The target is UPF0298 protein FRX51_05115.

Target sequence: MFERQKRLGLLVYLYYNRDAKKLSQYGDKIYHSKKMRYLLLYVNAEGAEQILAEISQLNYVKTVLPSYFTDINQEFVGNLQE

Starting nanobody (VHH), numbered sequentially rather than by an antibody scheme: QVQLQESGGGLVQPGGSLRLSCAASGDVSSIMYVGWYRQSPGKQRELVATIWSSGTAQHVYSVKGRFTISRENAKNAWYLQMNSLKPEDTGVYYCHAVFNDLTDSWGQGTQVTVSS

Backbone model:
Amino acid sequence: MFERQKRLGLLVYLYYNRDAKKLSQYGDKIYHSKKMRYLLLYVNAEGAEQILAEISQLNYVKTVLPSYFTDINQEFVGNLQE
Amino acid sequence: QVQLQESGGGLVQPGGSLRLSCAASGDVSSIMYVGWYRQSPGKQRELVATIWSSGTAQHVYSVKGRFTISRENAKNAWYLQMNSLKPEDTGVYYCHAVFNDLTDSWGQGTQVTVSS
């Protein structure tokens, strides 16, 4: 029996855009807003709280917030501009 | 399934305090996190704070140090303590629960008005 993985978006707000690359170890980078200085990561919903807590302790991270899931939970194949 | 009801809103002077409550009916054991959102007239609903099932809490920068989200497990209730209120905090405040299966529930909202 295969279980589908449920994914959760985390909005990681940064002091500096250059630190976004340090976050790829935590999840899939979906979108980086350089204007607003945040990175949207997708992580497995199971374990997301631990990842959020770990990221929030990084000295280059301003805050981490869950994304409202439905506006991003389309199957992504390059259509984020919509 | 789970129904949320906010209370504690009202009219308050700048610098004042309010405590919002969110009471849940139904089975809360699968809630992943609860968030408070607010909506000012003519603006989009915005996240204010979240608290996760472990007690981990996060606040947006504009309210950090003034607002505190908390949970009382025995009452299936979540709170937003709002201190040092400013006119820009005026809006309808909503309680939002996201479940482990990523479904969600919204409360009906409670009005907060900060005006002299």

The structures here are computed rather than measured, so every effect on binding drawn from them is a prediction.

With the starting nanobody as the template, what does Q58Y in CDR2 do?

This variant is expected to be a weaker binder. Q58 rests against target L52 and hydrogen-bonds to target T63, whereas tyrosine keeps only the L52 contact. A plausible reading is that the rigid ring gives up a polar interaction without fitting well enough to offer anything in return. The template keeps Q58.

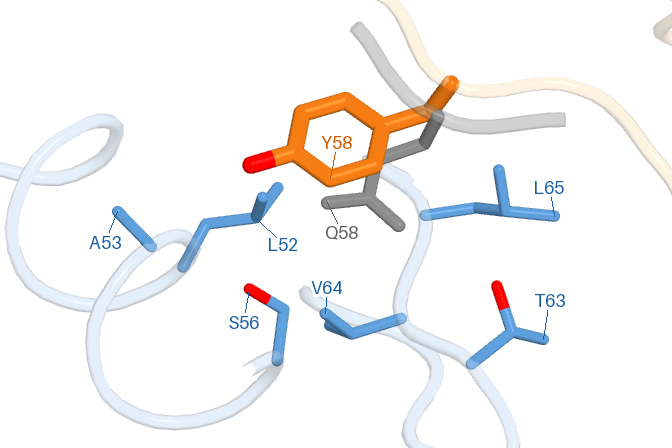
Q58Y is shown with the old side chain in gray, the new one in orange, and target residues including L52, S56 and T63 in blue. Here and below, any dashes link polar atoms that lie close in one sampled model; only those that persist from model to model count as bonds in the text.

What happens when M32E in CDR1 is combined with D101Y in CDR3?

A much weaker binder is expected, and both mutations are dropped. In the template, M32 only grazes target L8 and A45, and D101 just reaches target K6. The variant cannot be placed reliably on the target. Adding a charge near nonpolar residues or removing one near a lysine could each be costly, but their effects cannot be separated.

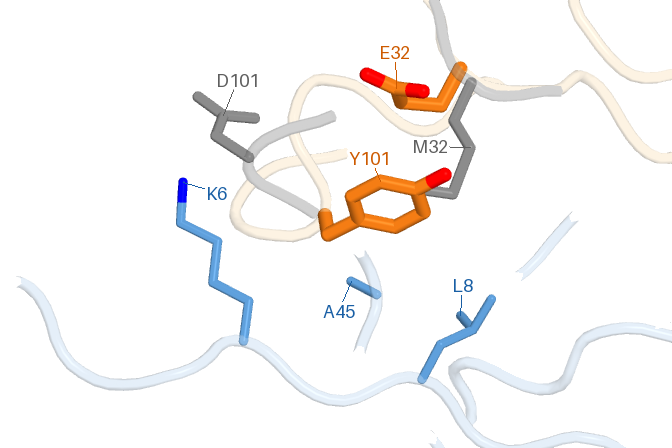
M32E and D101Y are shown with target K6, L8 and A45.

How does the nanobody fare with S53L in CDR2 and D101L in CDR3?

It is expected to be a weaker binder, so the template stands. L53 loses the serine's faint contact with target E49, while L101 trades a light touch on target K6 for contacts with target R7 and Y42, including a backbone-to-backbone hydrogen bond with R7. The binder shifts and its W52 reaches target A48, but Q58, Y61 and L102 lose their respective links to target T63, K62 and A45. Those losses may outweigh the gains.

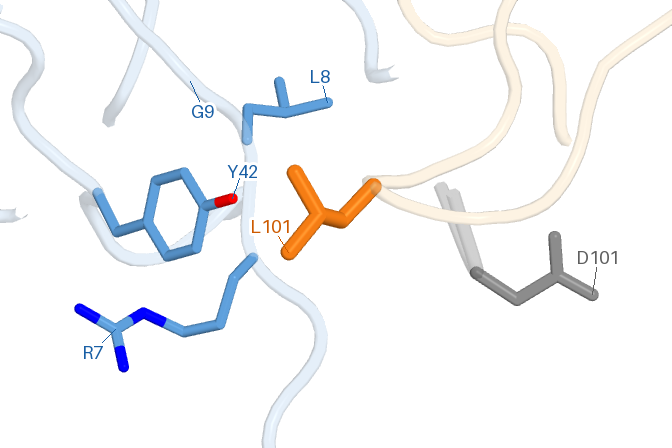
D101L is shown with target R7, L8, G9 and Y42, with the old binder laid onto the new pose.

What follows from exchanging one ring for another with Y33H in CDR1?

The expected result is a weaker binder, and Y33 stays. Both rings lie against target P66, so the contacts alone do not explain the difference. Tyrosine's larger, less polar face may be the better partner for proline.

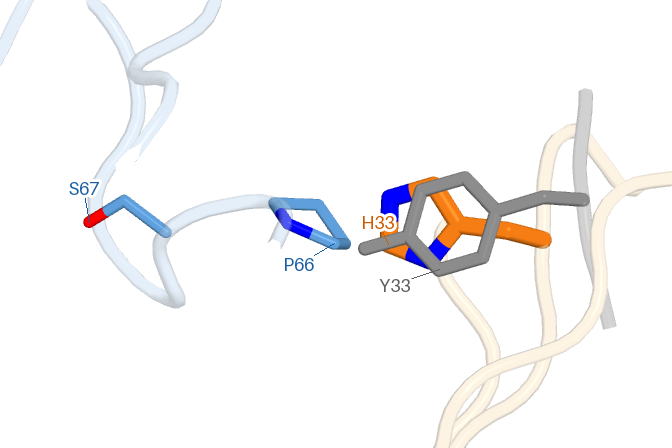
Y33H is shown beside target P66 and S67.

What is the effect of H96A in CDR3?

The variant is expected to bind about as well as the template and is not carried forward. H96 leans on target Y68, while alanine makes no lasting contact with the target. This ring-to-ring interaction therefore seems to contribute little.

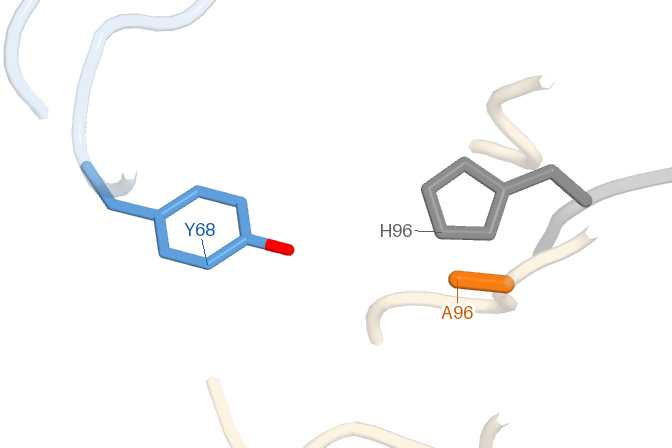
H96A is shown with target Y68.

How do S54E in CDR2 and L102F in CDR3 act together?

The pair is expected to make a much weaker binder and is set aside. In the template, S54 hydrogen-bonds to target E49 through both backbone and side chain, and L102 sits against target K6 and A45. The variant has no dependable binding arrangement. Repulsion between the new glutamate and target E49 is a reasonable suspect, though the bulkier phenylalanine could also be responsible.

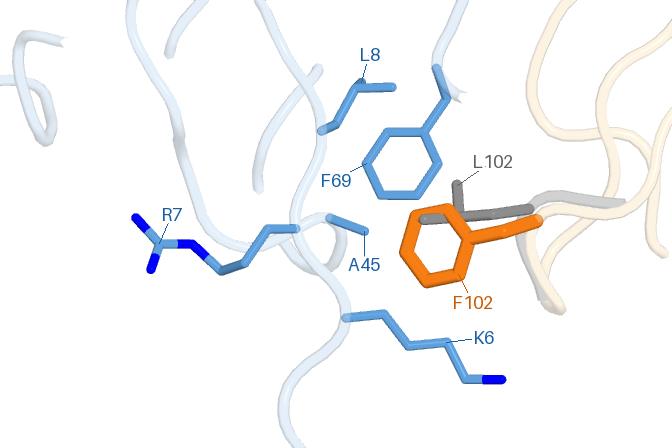
L102F is shown near target K6, R7, L8 and A45, with the variant laid onto the template's pose.

What does W52N do in CDR2?

With asparagine here, the nanobody is expected to be a much weaker binder. The template's W52 spans target E49, L52 and P66, bridging a helix and a strand, and without it no convincing complex emerges. A small amide probably cannot cover the surface that the broad indole ring does. W52 is retained.

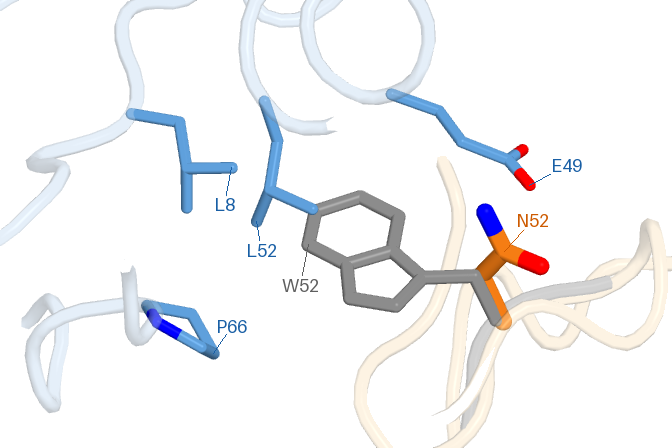
W52N is shown with target L8, E49, L52 and P66, with the variant superimposed on the template's pose.

How does T50F in CDR2 affect binding?

This variant is expected to be a weaker binder, so T50 remains. Phenylalanine touches target P66 just as threonine does, but binder W52 loses its own contact with that proline, and binder Q58 loses its hydrogen bond to target T63. The larger side chain appears to crowd its neighbors out of position.

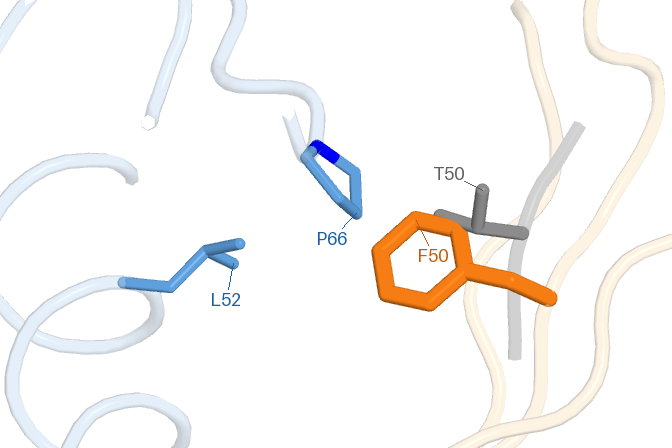
T50F is shown with target L52 and P66.

What comes of D104T in CDR3?

Predicted binding is essentially unchanged, and the template stays as it is. D104 both touches and hydrogen-bonds to target Y68, whereas threonine has no stable target partner. Meanwhile, binder Y37 meets target Y68 and binder W52 reaches target A48, which may offset the loss.

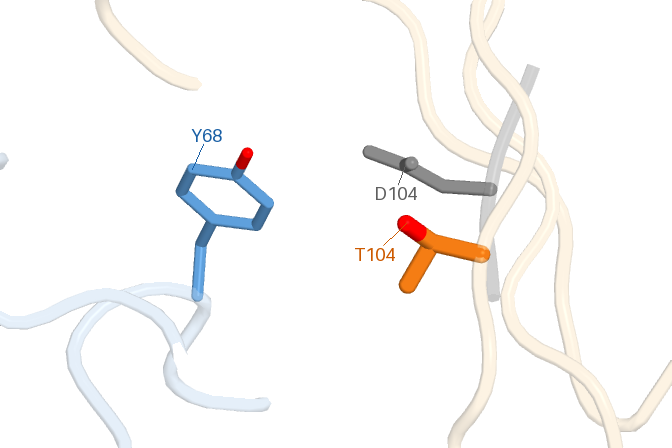
D104T is shown beside target Y68.

What if CDR2 carries W52E?

A much weaker binder is expected, and the mutation is discarded. The tryptophan's contacts with target E49, L52 and P66 give way to a complex that cannot be modeled with confidence. Glutamate may repel target E49, but neutral asparagine also fares badly, which points to loss of the large ring as the shared cause.

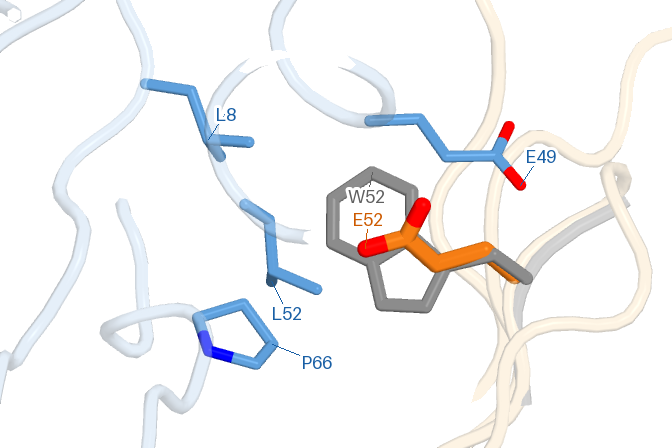
W52E is shown with target L8, E49, L52 and P66, with the variant laid onto the template's pose.

How does Q58L in CDR2 compare with the template?

It is expected to be a comparable binder, and the template keeps glutamine. Leucine gives up the hydrogen bond to target T63 but holds on to target L52 and adds target V64. Unlike tyrosine, it seems to repay the lost bond with a useful nonpolar contact.

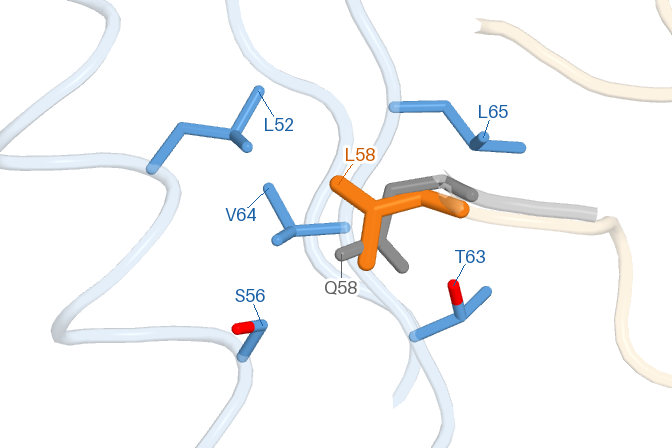
Q58L is shown among target L52, S56, T63, V64 and L65.

What does adding a side chain with G55F in CDR2 do?

Binding is expected to stay about the same, and the mutation is not kept. Neither glycine nor phenylalanine engages the target consistently here, so the added hydrophobic surface probably has nothing to work against.

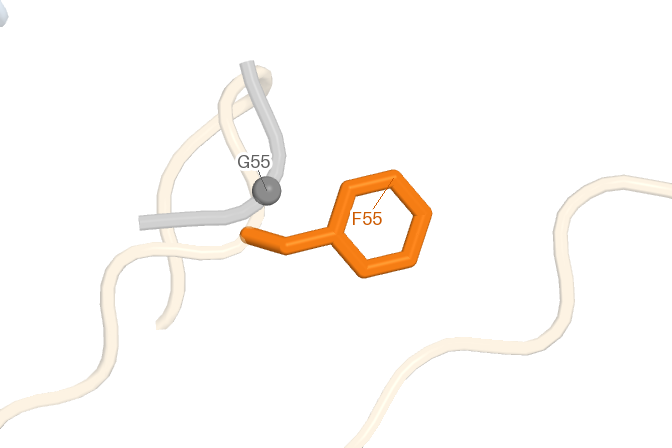
G55F is shown with no target residue close enough to be drawn.

What happens when L102Q puts a polar side chain in CDR3?

The variant is expected to be neither a stronger nor a weaker binder, and L102 stays. Leucine's contacts with target K6 and A45 are replaced by a hydrogen bond to the backbone of target R7, and binder T56 comes to rest against target E49. The exchange looks roughly even.

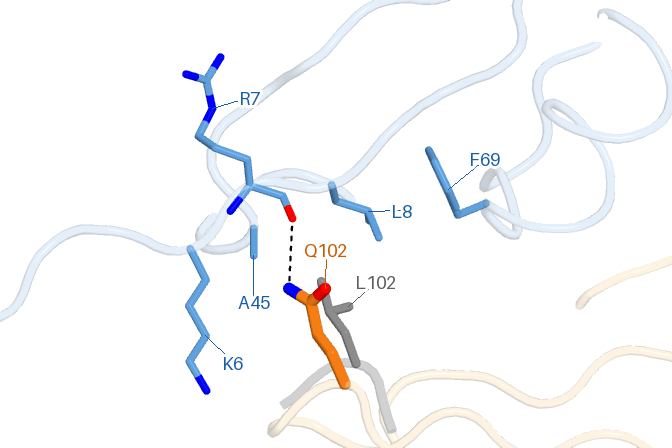
L102Q is shown with target K6, R7, L8, A45 and F69.

How does the nanobody respond to S53K in CDR2?

It is expected to be a stronger binder, and this variant becomes the template. Lysine, like serine, only brushes target E49, while binder W52 gains a contact with target A48. A positive charge near the glutamate may help settle the loop, but no salt bridge appears. The A48 contact also arises in variants that bring no gain, so the contacts explain this only in part.

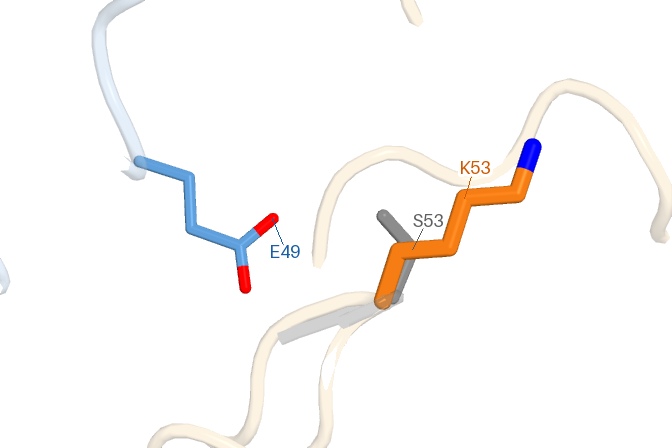
S53K is shown beside target E49.

With K53 in the template, what does L102A in CDR3 do?

The expectation is a weaker binder, so leucine is retained. Alanine still touches target K6, but the nanobody shifts. Binder Y37 and Q58 gain contacts with target Y68 and L65, respectively. However, binder W52 leaves target L8, binder Y61 leaves target K62, and the backbone of binder H59 loses its hydrogen bond to target T63. Since glutamine is tolerated on the earlier template, position 102 may need reach more than hydrophobicity.

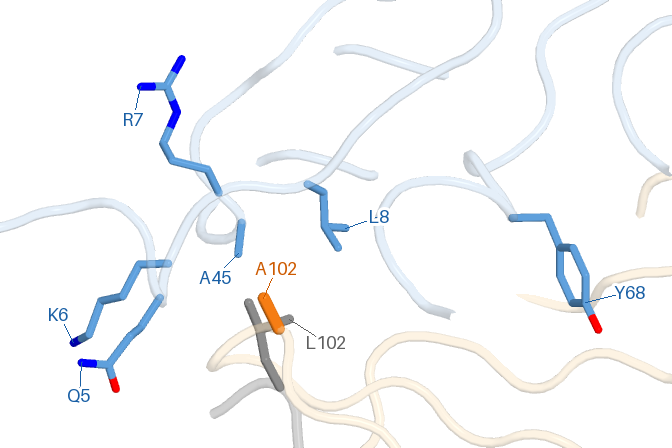
L102A is shown with target residues including K6, R7, L8 and A45.

What results from pairing Y33E in CDR1 with T50F in CDR2?

This variant is expected to be a much weaker binder, and neither mutation is adopted. Y33 and T50 both lie against target P66, and with both replaced the nanobody finds no reliable position. T50F alone is unfavorable on the earlier template, and swapping an aromatic face for a charge beside the proline probably adds to the damage.

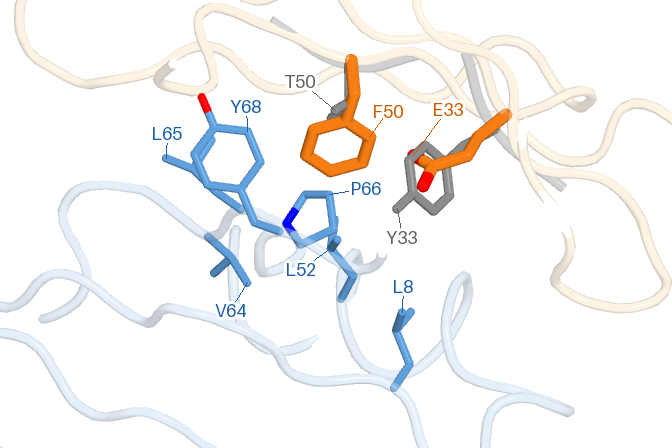
T50F and Y33E are shown with target residues including L52, L65, P66 and Y68.

What does Q58L do in the template that carries K53?

Here it is expected to give a stronger binder, and L58 joins K53 in the template. In this background, Q58 touches target L52 and V64 and hydrogen-bonds to target S56 and T63. Leucine forgoes those bonds and nestles against target L52, S56 and V64, while the backbone of binder T56 gains a hydrogen bond to target E49. The same mutation is neutral without K53, which suggests that its value depends on how the rest of CDR2 sits.

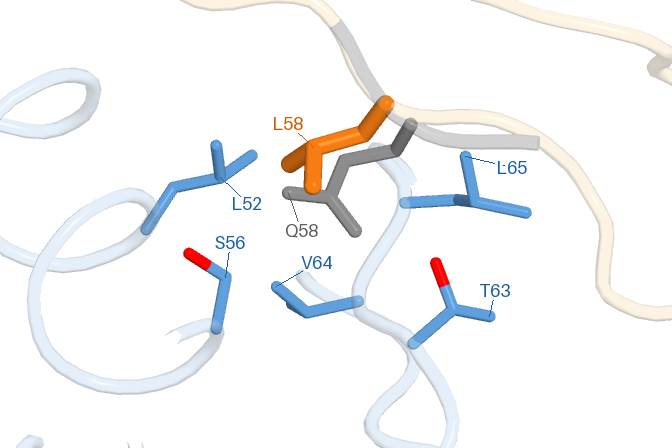
Q58L is shown with target L52, S56, T63, V64 and L65.

What is the combined effect of S54A and H59F in CDR2?

A stronger binder is expected, and both mutations are kept. A54 loses the serine's side-chain hydrogen bond to target E49 but preserves the backbone one, and F59 maintains the histidine's backbone bond to target T63. New hydrogen bonds join the backbone of binder G55 to target E49, and binder framework K64 to the backbone of target K62. The gain may come from better seating of the loop, though neither mutation can be credited alone.

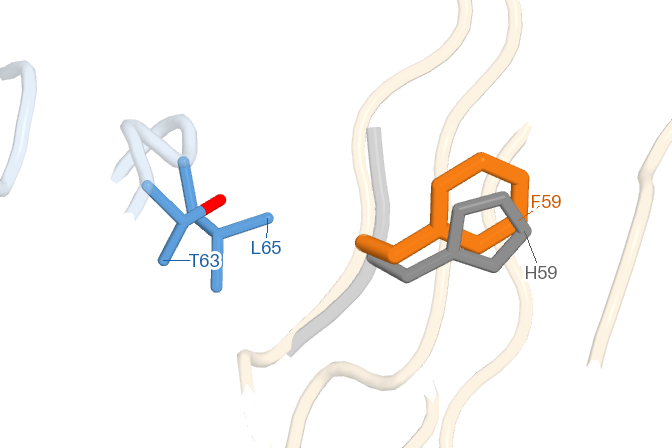
H59F is shown beside target T63 and L65.

The best design overall carries S53K, S54A, Q58L and H59F. Its interface is modeled with confidence, and it is expected to be a much stronger binder than the starting nanobody.

Final sequence: QVQLQESGGGLVQPGGSLRLSCAASGDVSSIMYVGWYRQSPGKQRELVATIWKAGTALFVYSVKGRFTISRENAKNAWYLQMNSLKPEDTGVYYCHAVFNDLTDSWGQGTQVTVSS

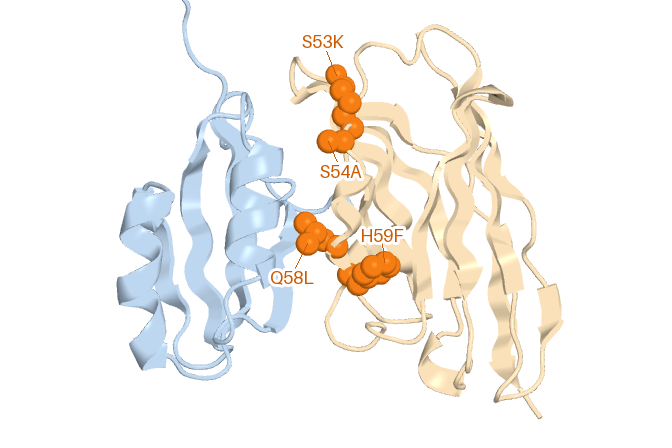
The whole final complex is shown with the target in pale blue, the binder in pale orange, and the side chains that differ from the start as orange spheres.

The predictions favor a binder centered on CDR2. A large aromatic side chain, W52, covers target L8, A48, E49, L52 and P66, while the backbone of binder residues 53 to 56 gathers around target E49 with hydrogen bonds. Lysine suits position 53, and alongside it leucine at 58 suits the nonpolar patch of target L52 and V64. Binder A54 and F59 are favored as a pair. Around target P66, the preference is for tyrosine at binder position 33 and compact threonine at 50, and position 102 appears to need a side chain long enough to steady CDR3 near target K6. Framework residues L47, V60, Y61 and K64 extend the interface along the target strand from K62 to P66, though no variant tests them.

The predictions argue against a smaller polar or acidic residue at binder position 52, histidine at 33, bulky rings at 50 or 58, and alanine at 102. Glutamate at 32, 33 or 54 is also suspect, although each appears only with a second mutation. The contacts that binder positions 96 and 104 make with target Y68 seem individually dispensable, so the priority is to cover the target's nonpolar surface around L52 and P66 while offering backbone hydrogen bonds to its E49.